# Side-chain replacements in a minibinder against a SUI1 domain-containing protein

The target was a SUI1 domain-containing protein from Bacteroidota.

Target sequence: MKKRPLSGLGGLVYSTNKNIGTEREPATLPPQQQDLRIHLDRLGGNKTVTRITGFVGKPADLDDLGRTLKSKCGVGGNTKDGVILLQGDHRDKVLAFLTEKGYKAKKAGG

Starting minibinder sequence: SEREIESLPDSLQFALYDFYFFYKQYRRRGLSAAAAIAAVAADSDDALMRSPSFVRYFRRNLRTIDRMFGGNDDDD

Predicted starting complex, target first:
Amino acid sequence: MKKRPLSGLGGLVYSTNKNIGTEREPATLPPQQQDLRIHLDRLGGNKTVTRITGFVGKPADLDDLGRTLKSKCGVGGNTKDGVILLQGDHRDKVLAFLTEKGYKAKKAGG
Amino acid sequence: SEREIESLPDSLQFALYDFYFFYKQYRRRGLSAAAAIAAVAADSDDALMRSPSFVRYFRRNLRTIDRMFGGNDDDD
């Protein structure tokens, strides 16, 4: 059985996080090549979260997009691992903004 | 209880959901609950989510939080 090129590292001892700036991150896809999904999660007590998934690109670019969405919606939020979380139900505003910027995006489930 | 969590300020409920969302990602990768909680706290830039009191609250209420927020899981 071959091909376990990096599995032995398991994110354990070797400090791969010390990579220099030439590390191979996936290039950020152009907006039209993204396939973003906008979800609404319900927390109970009429509380909601808008969750954007499907972003492919550098973490810094995800952070930029998330920061912009937080500002446009006027809410707190978090970005990580291709996901943007925004407090509240802002699906329509998010969809309009992403579409205006050329992203391929749609609301999940409808 | 779910009612107690639902009565928390909106920002705190969001923080619990945010923490839970990434906790589940670590759990799906095979981490134990304790390790997943530790990993989420360590990765957070939010002082609240890194605080021991927040982490302890999450851990103590994990079963309830899982019941409340787990229904939002989408496989697609």

All structures and binding outcomes described here were computed, and none was measured.

(1) The binder mutant F14E+D74L underperformed the starting design in silico by a wide margin. F14, in the binder's helix 2, had rested against target V49, G77, L85 and Q87, while D74, in its tail, had hydrogen-bonded to target H39. The mutant could not be placed reliably on the target. A charge on a largely nonpolar patch was a plausible cause, but the two replacements were not separated.

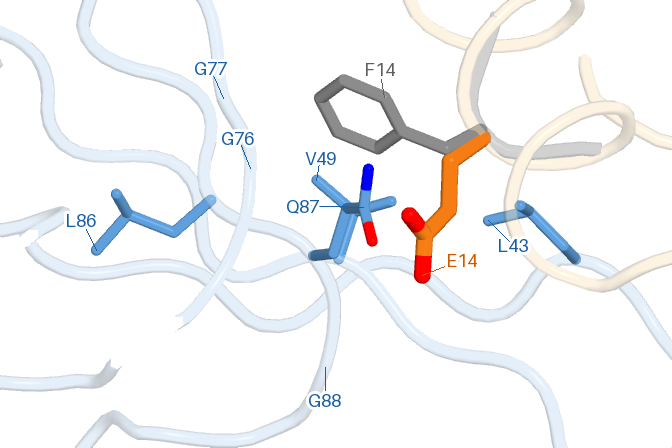
F14E overlaid on the earlier pose near target L43, V49, G77 and Q87, with the old side chain in gray, the new one in orange and target residues in blue. In every panel, a dashed line is a polar contact in that particular model; some don't hold up in repeat predictions, and the text doesn't count them.

(2) S11N was predicted to be neutral and was not kept. The serine, in helix 2, had only grazed target Q87, and the asparagine made no lasting contact. Exchanging small polar side chains at this edge of the interface apparently mattered little.

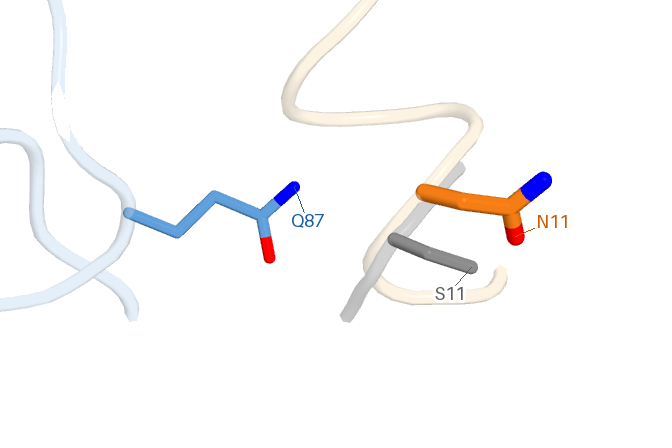
S11N beside target Q87.

(3) F22W outperformed the starting design in silico and became the best design so far. The phenylalanine in helix 2 had touched only target K80, whereas the tryptophan also reached target D81 and V83. Its larger ring system probably helped by covering more of this surface, including the nonpolar valine.

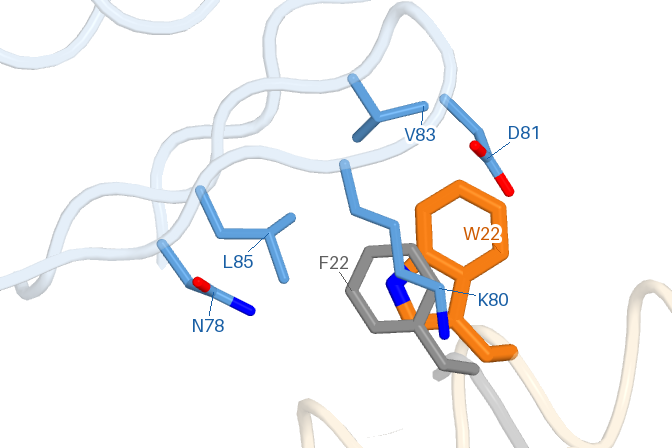
F22W with target N78, K80, D81, V83 and L85.

(4) F14W+Y17E+D43E was predicted to be strongly deleterious relative to the best design so far. In helix 2, F14 had lain against the patch around target V49, and Y17 had hydrogen-bonded to target D41 while covering L43, V49 and L85. Binder D43, in helix 3, had formed a salt bridge with target K80. No dependable binding mode emerged for the mutant. Y17E was a reasonable suspect, since it traded a ring for a negative charge near an aspartate, but it was not tested alone.

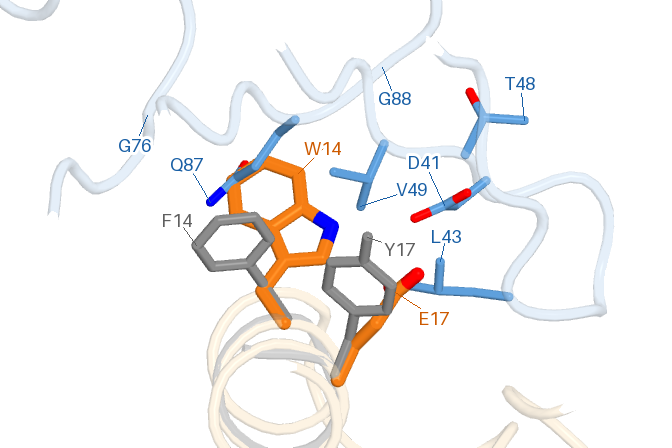
F14W+Y17E overlaid on the earlier pose, with target D41, L43, V49 and Q87.

(5) F14Y underperformed the best design so far in silico and was set aside. The tyrosine kept the contacts with target V49 and Q87 but exchanged G77 and L85 for L43 and K47. Binder D18 also lost its contact with target L85. In this background, accommodating the added hydroxyl may have moved the ring and left the surface around target L85 less well covered.

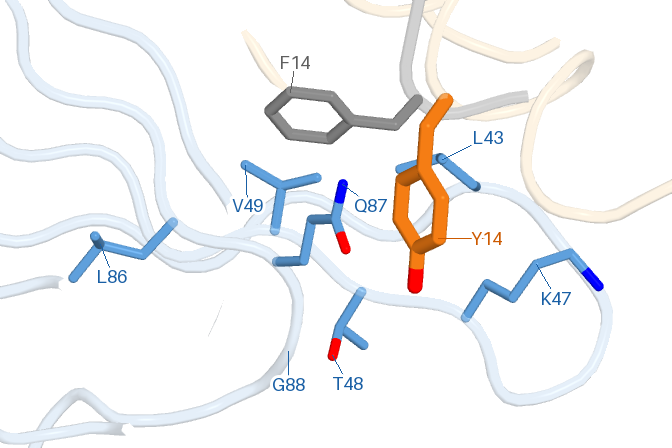
F14Y among target L43, K47, V49 and Q87.

(6) For E6L+F14E, the predicted effect was strongly deleterious. E6, in helix 1, had merely brushed target G44, G45 and K47, whereas binder F14 had been seated against target V49, G77, L85 and Q87. The mutant's position on the target was too uncertain to assign contacts. Since the first mutant shared F14E and fared similarly, suspicion fell on that replacement, although neither mutant isolated it.

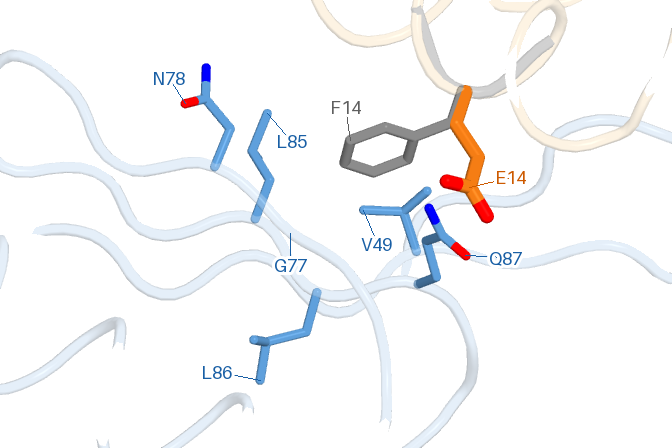
F14E superimposed on the earlier pose, with target V49, G77, L85 and Q87.

(7) D18Y was predicted to be beneficial and was carried forward with F22W. The aspartate in helix 2 had hydrogen-bonded to target N78 and touched L85. The tyrosine lay across target G77, N78 and L85 and hydrogen-bonded to Q87 instead. Around it, binder F14 left target G77 and L85 and gained L43, binder F21 reached target L85, and binder W22 formed a hydrogen bond with target N78. A ring with a polar tip probably suited this mixed surface better than a short, charged side chain.

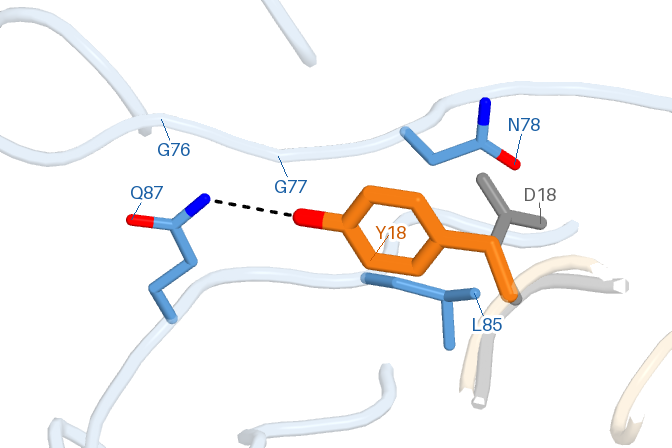
D18Y with target G77, N78, L85 and Q87.

(8) Q13L+Y18R+D75Q greatly underperformed the best design so far in silico. Of the tyrosine's partners, R18 retained only target N78. In helix 2, L13 added target L43 to the glutamine's contact with K47, while in the tail Q75 lost the aspartate's faint contact with target H39. Binder F14 moved from target L43 back to G77. Loss of the tyrosine's coverage and hydrogen bond seemed the likeliest explanation, though the other replacements could have contributed.

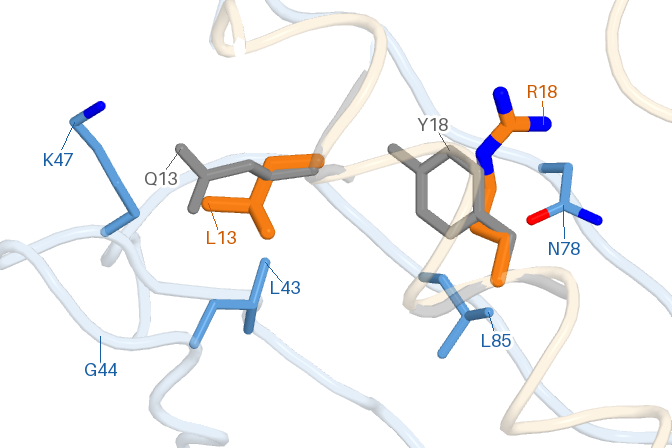
Q13L+Y18R with target L43, K47, N78 and L85, the earlier binder overlaid on the new pose.

(9) A strongly deleterious effect was predicted for Y18H. The histidine still touched target N78 and L85 but lost both the contact with G77 and the hydrogen bond to Q87. This single replacement suggested that an aromatic ring was not sufficient here: the smaller, more polar imidazole apparently could not span the site as tyrosine did.

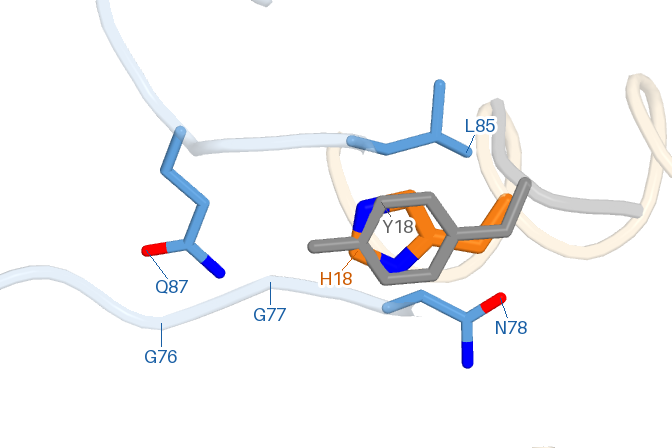
Y18H with target G77, N78, L85 and Q87.

(10) F14E+Y18M+W22F underperformed severely in silico. The binder shifted on the target, with E14 giving up target L43 and K47 and hydrogen-bonding to the backbone of T48. M18 and F22 both found broad contact, but without their predecessors' hydrogen bonds to target Q87 and N78. Binder S11 and Y26 gained hydrogen bonds to target Q87 and K80, respectively, while binder D10 lost its salt bridge to target K47 and binder Y17 left target L85. The new contacts apparently did not repay the losses, and no single replacement could be blamed.

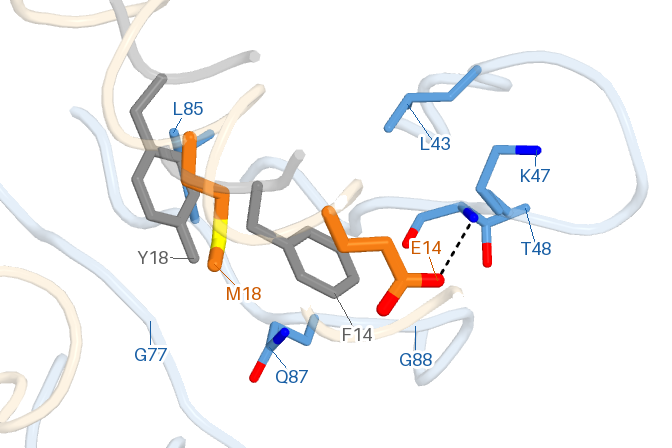
F14E+Y18M with target L43, K47, T48, G77, L85 and Q87.

(11) E6L+Q25R outperformed the best design so far in silico, and both replacements were kept. In helix 1, L6 touched target G44 as the glutamate had. In helix 2, Q25 had made no stable contact, and R25 just reached target D81 and V83. Binder Q13 also gained a hydrogen bond to target K47. A positive charge near target D81 or a nonpolar group against the glycine might have helped, but these modest contact changes did not settle which.

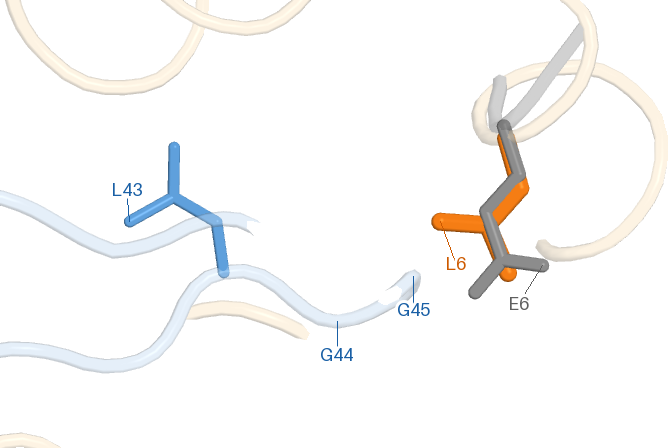
E6L beside target L43, G44 and G45.

(12) F21W was predicted to be deleterious. The tryptophan in helix 2 met the same target residues as the phenylalanine: R51, V83 and L85. Nearby, however, binder Y17 lost target L85, binder W22 lost target D81, and binder D43 lost a backbone hydrogen bond with target K80. The extra bulk thus found no new partner and may have pushed neighboring residues out of place.

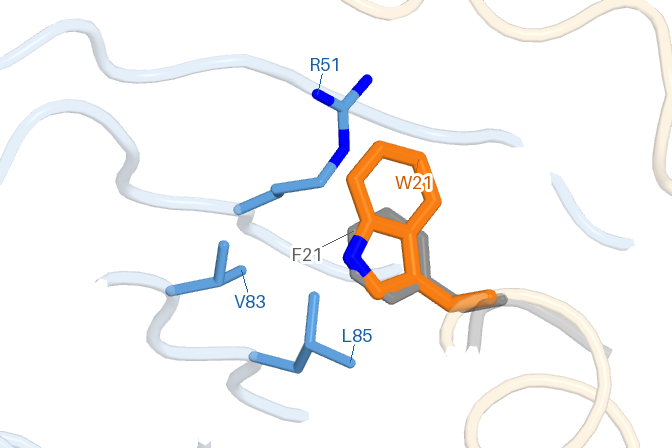
F21W against target R51, V83 and L85.

(13) With D76L, the predicted effect was neutral, and the aspartate was retained. Neither side chain engaged the target consistently from this last position of the binder's tail, so the leucine presumably had no surface on which to bury itself.

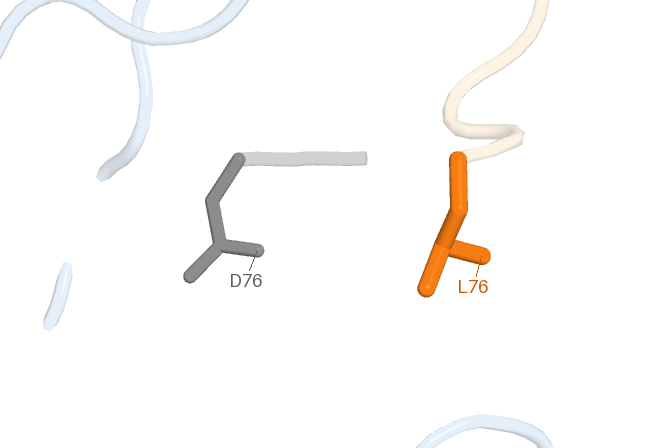
D76L with the earlier binder overlaid on the new pose and no target residue near enough to draw.

(14) F14Y+A33P+I65L was predicted to be beneficial and became the best design so far. Y14 touched target L43, K47, V49 and Q87, just as F14 had. Binder positions 33, in helix 3, and 65, in helix 4, had no persistent target contact before or after, so the contacts did not explain the gain. F14Y alone had underperformed in mutant 5, but with Y18 now covering target G77 and L85, it may have been easier to tolerate. The other replacements might have acted through the binder's own fold, and none could be credited individually.

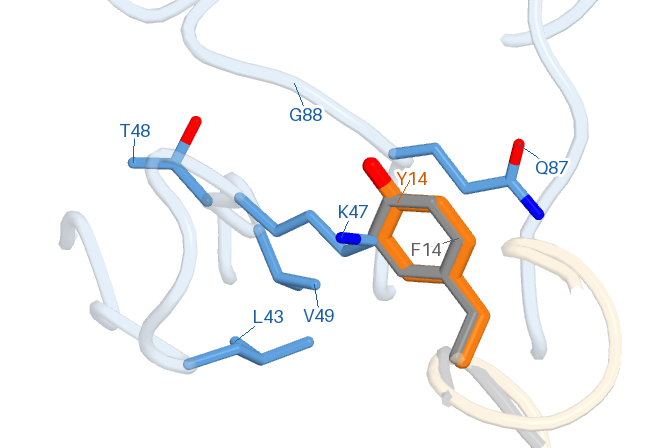
F14Y with target L43, K47, V49 and Q87.

(15) In silico, Y14Q underperformed the best design so far by a large margin. The glutamine kept only target Q87, losing L43, K47 and V49. Hydrogen bonds from binder Q13 to target K47 and from binder Y18 to target Q87 also disappeared, as did the contact of binder Y17 with target L85. A new salt bridge between binder D74 and target R51 did not compensate. Because glutamine is uncharged, the result suggested that losing the ring was costly in itself.

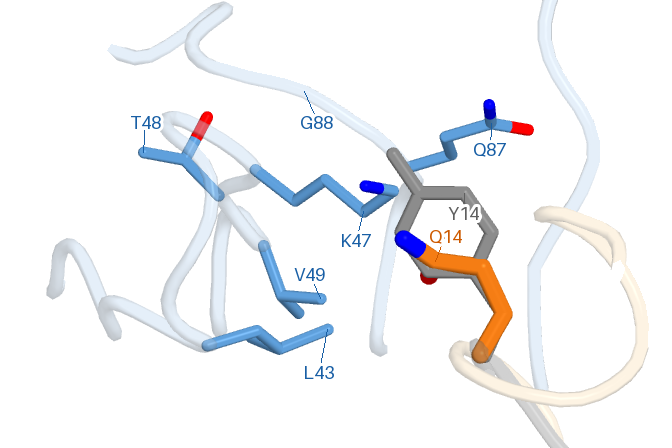
Y14Q among target L43, K47, V49 and Q87.

(16) D76N made no appreciable difference in silico and was not adopted. The terminal aspartate had by now come to rest on target T53. The asparagine lost that contact while binder D75 picked it up, consistent with a flexible tail in which one residue could stand in for another.

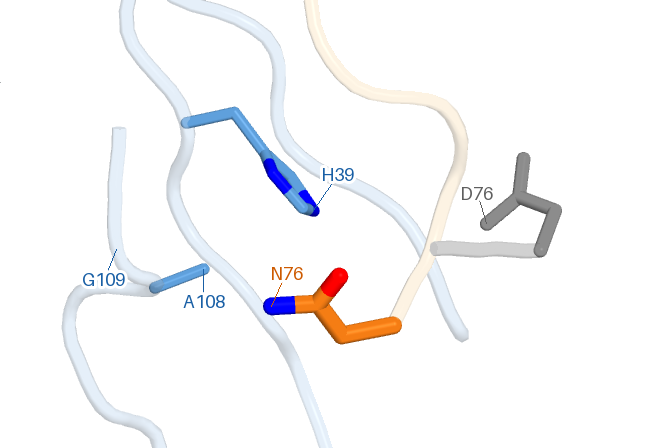
D76N with target H39, A108 and G109, the earlier binder overlaid on the new pose.

(17) W22K was predicted to be strongly deleterious. The tryptophan had hydrogen-bonded to target N78 and covered K80, D81 and V83, whereas the mutant gave no trustworthy bound arrangement. Lysine probably could not replace the broad face of the ring, and its charge may have been repelled by target K80.

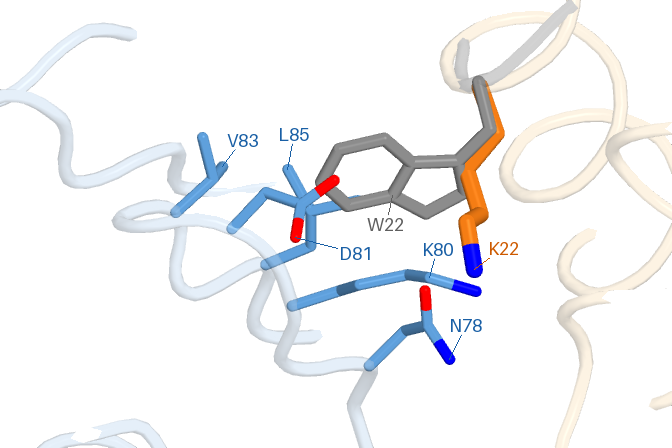
W22K overlaid on the earlier pose, with target N78, K80, D81 and V83.

The best design overall was mutant 14, which carried E6L+F14Y+D18Y+F22W+Q25R+A33P+I65L. It far outperformed the starting design in silico, and its interface was predicted with confidence.

Final sequence: SEREILSLPDSLQYALYYFYFWYKRYRRRGLSPAAAIAAVAADSDDALMRSPSFVRYFRRNLRTLDRMFGGNDDDD

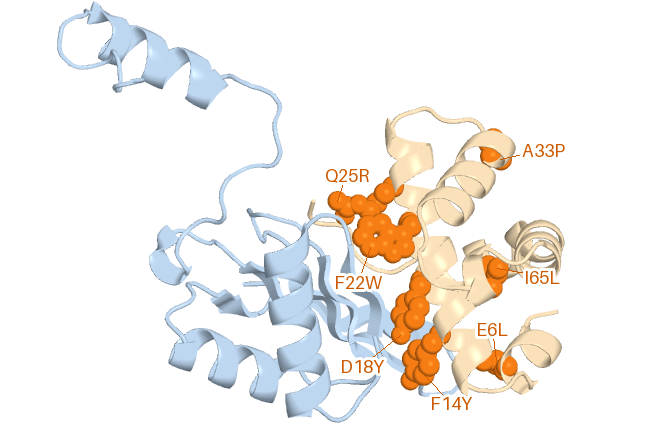
The final complex, with the target in pale blue, the binder in pale orange and the side chains that differ from the start as orange spheres.

Against this target, the predictions favored a helix presenting aromatic side chains to the target's strands, carried by binder positions 14, 17, 18, 21 and 22. Position 14 favored phenylalanine or, depending on the background, tyrosine near target L43 and V49. Position 18 favored tyrosine, covering target G77 and L85 and hydrogen-bonding to Q87. Phenylalanine was preferred to tryptophan at position 21, against target R51 and V83, whereas position 22 favored tryptophan over target K80, D81 and V83. Binder Y17 combined nonpolar contact with a hydrogen bond to target D41, although its contribution was never isolated.

Around this core, the favored model placed binder D10 and Q13 in polar contact with target K47, binder D43 against target K80, and binder F69 against target L43. The replacements tried at binder positions 11 and 76 made little difference. The predictions argued against enlarging position 21, against histidine at position 18, and against exchanging core rings for charged or flexible polar side chains: every mutant with such an exchange underperformed heavily in silico.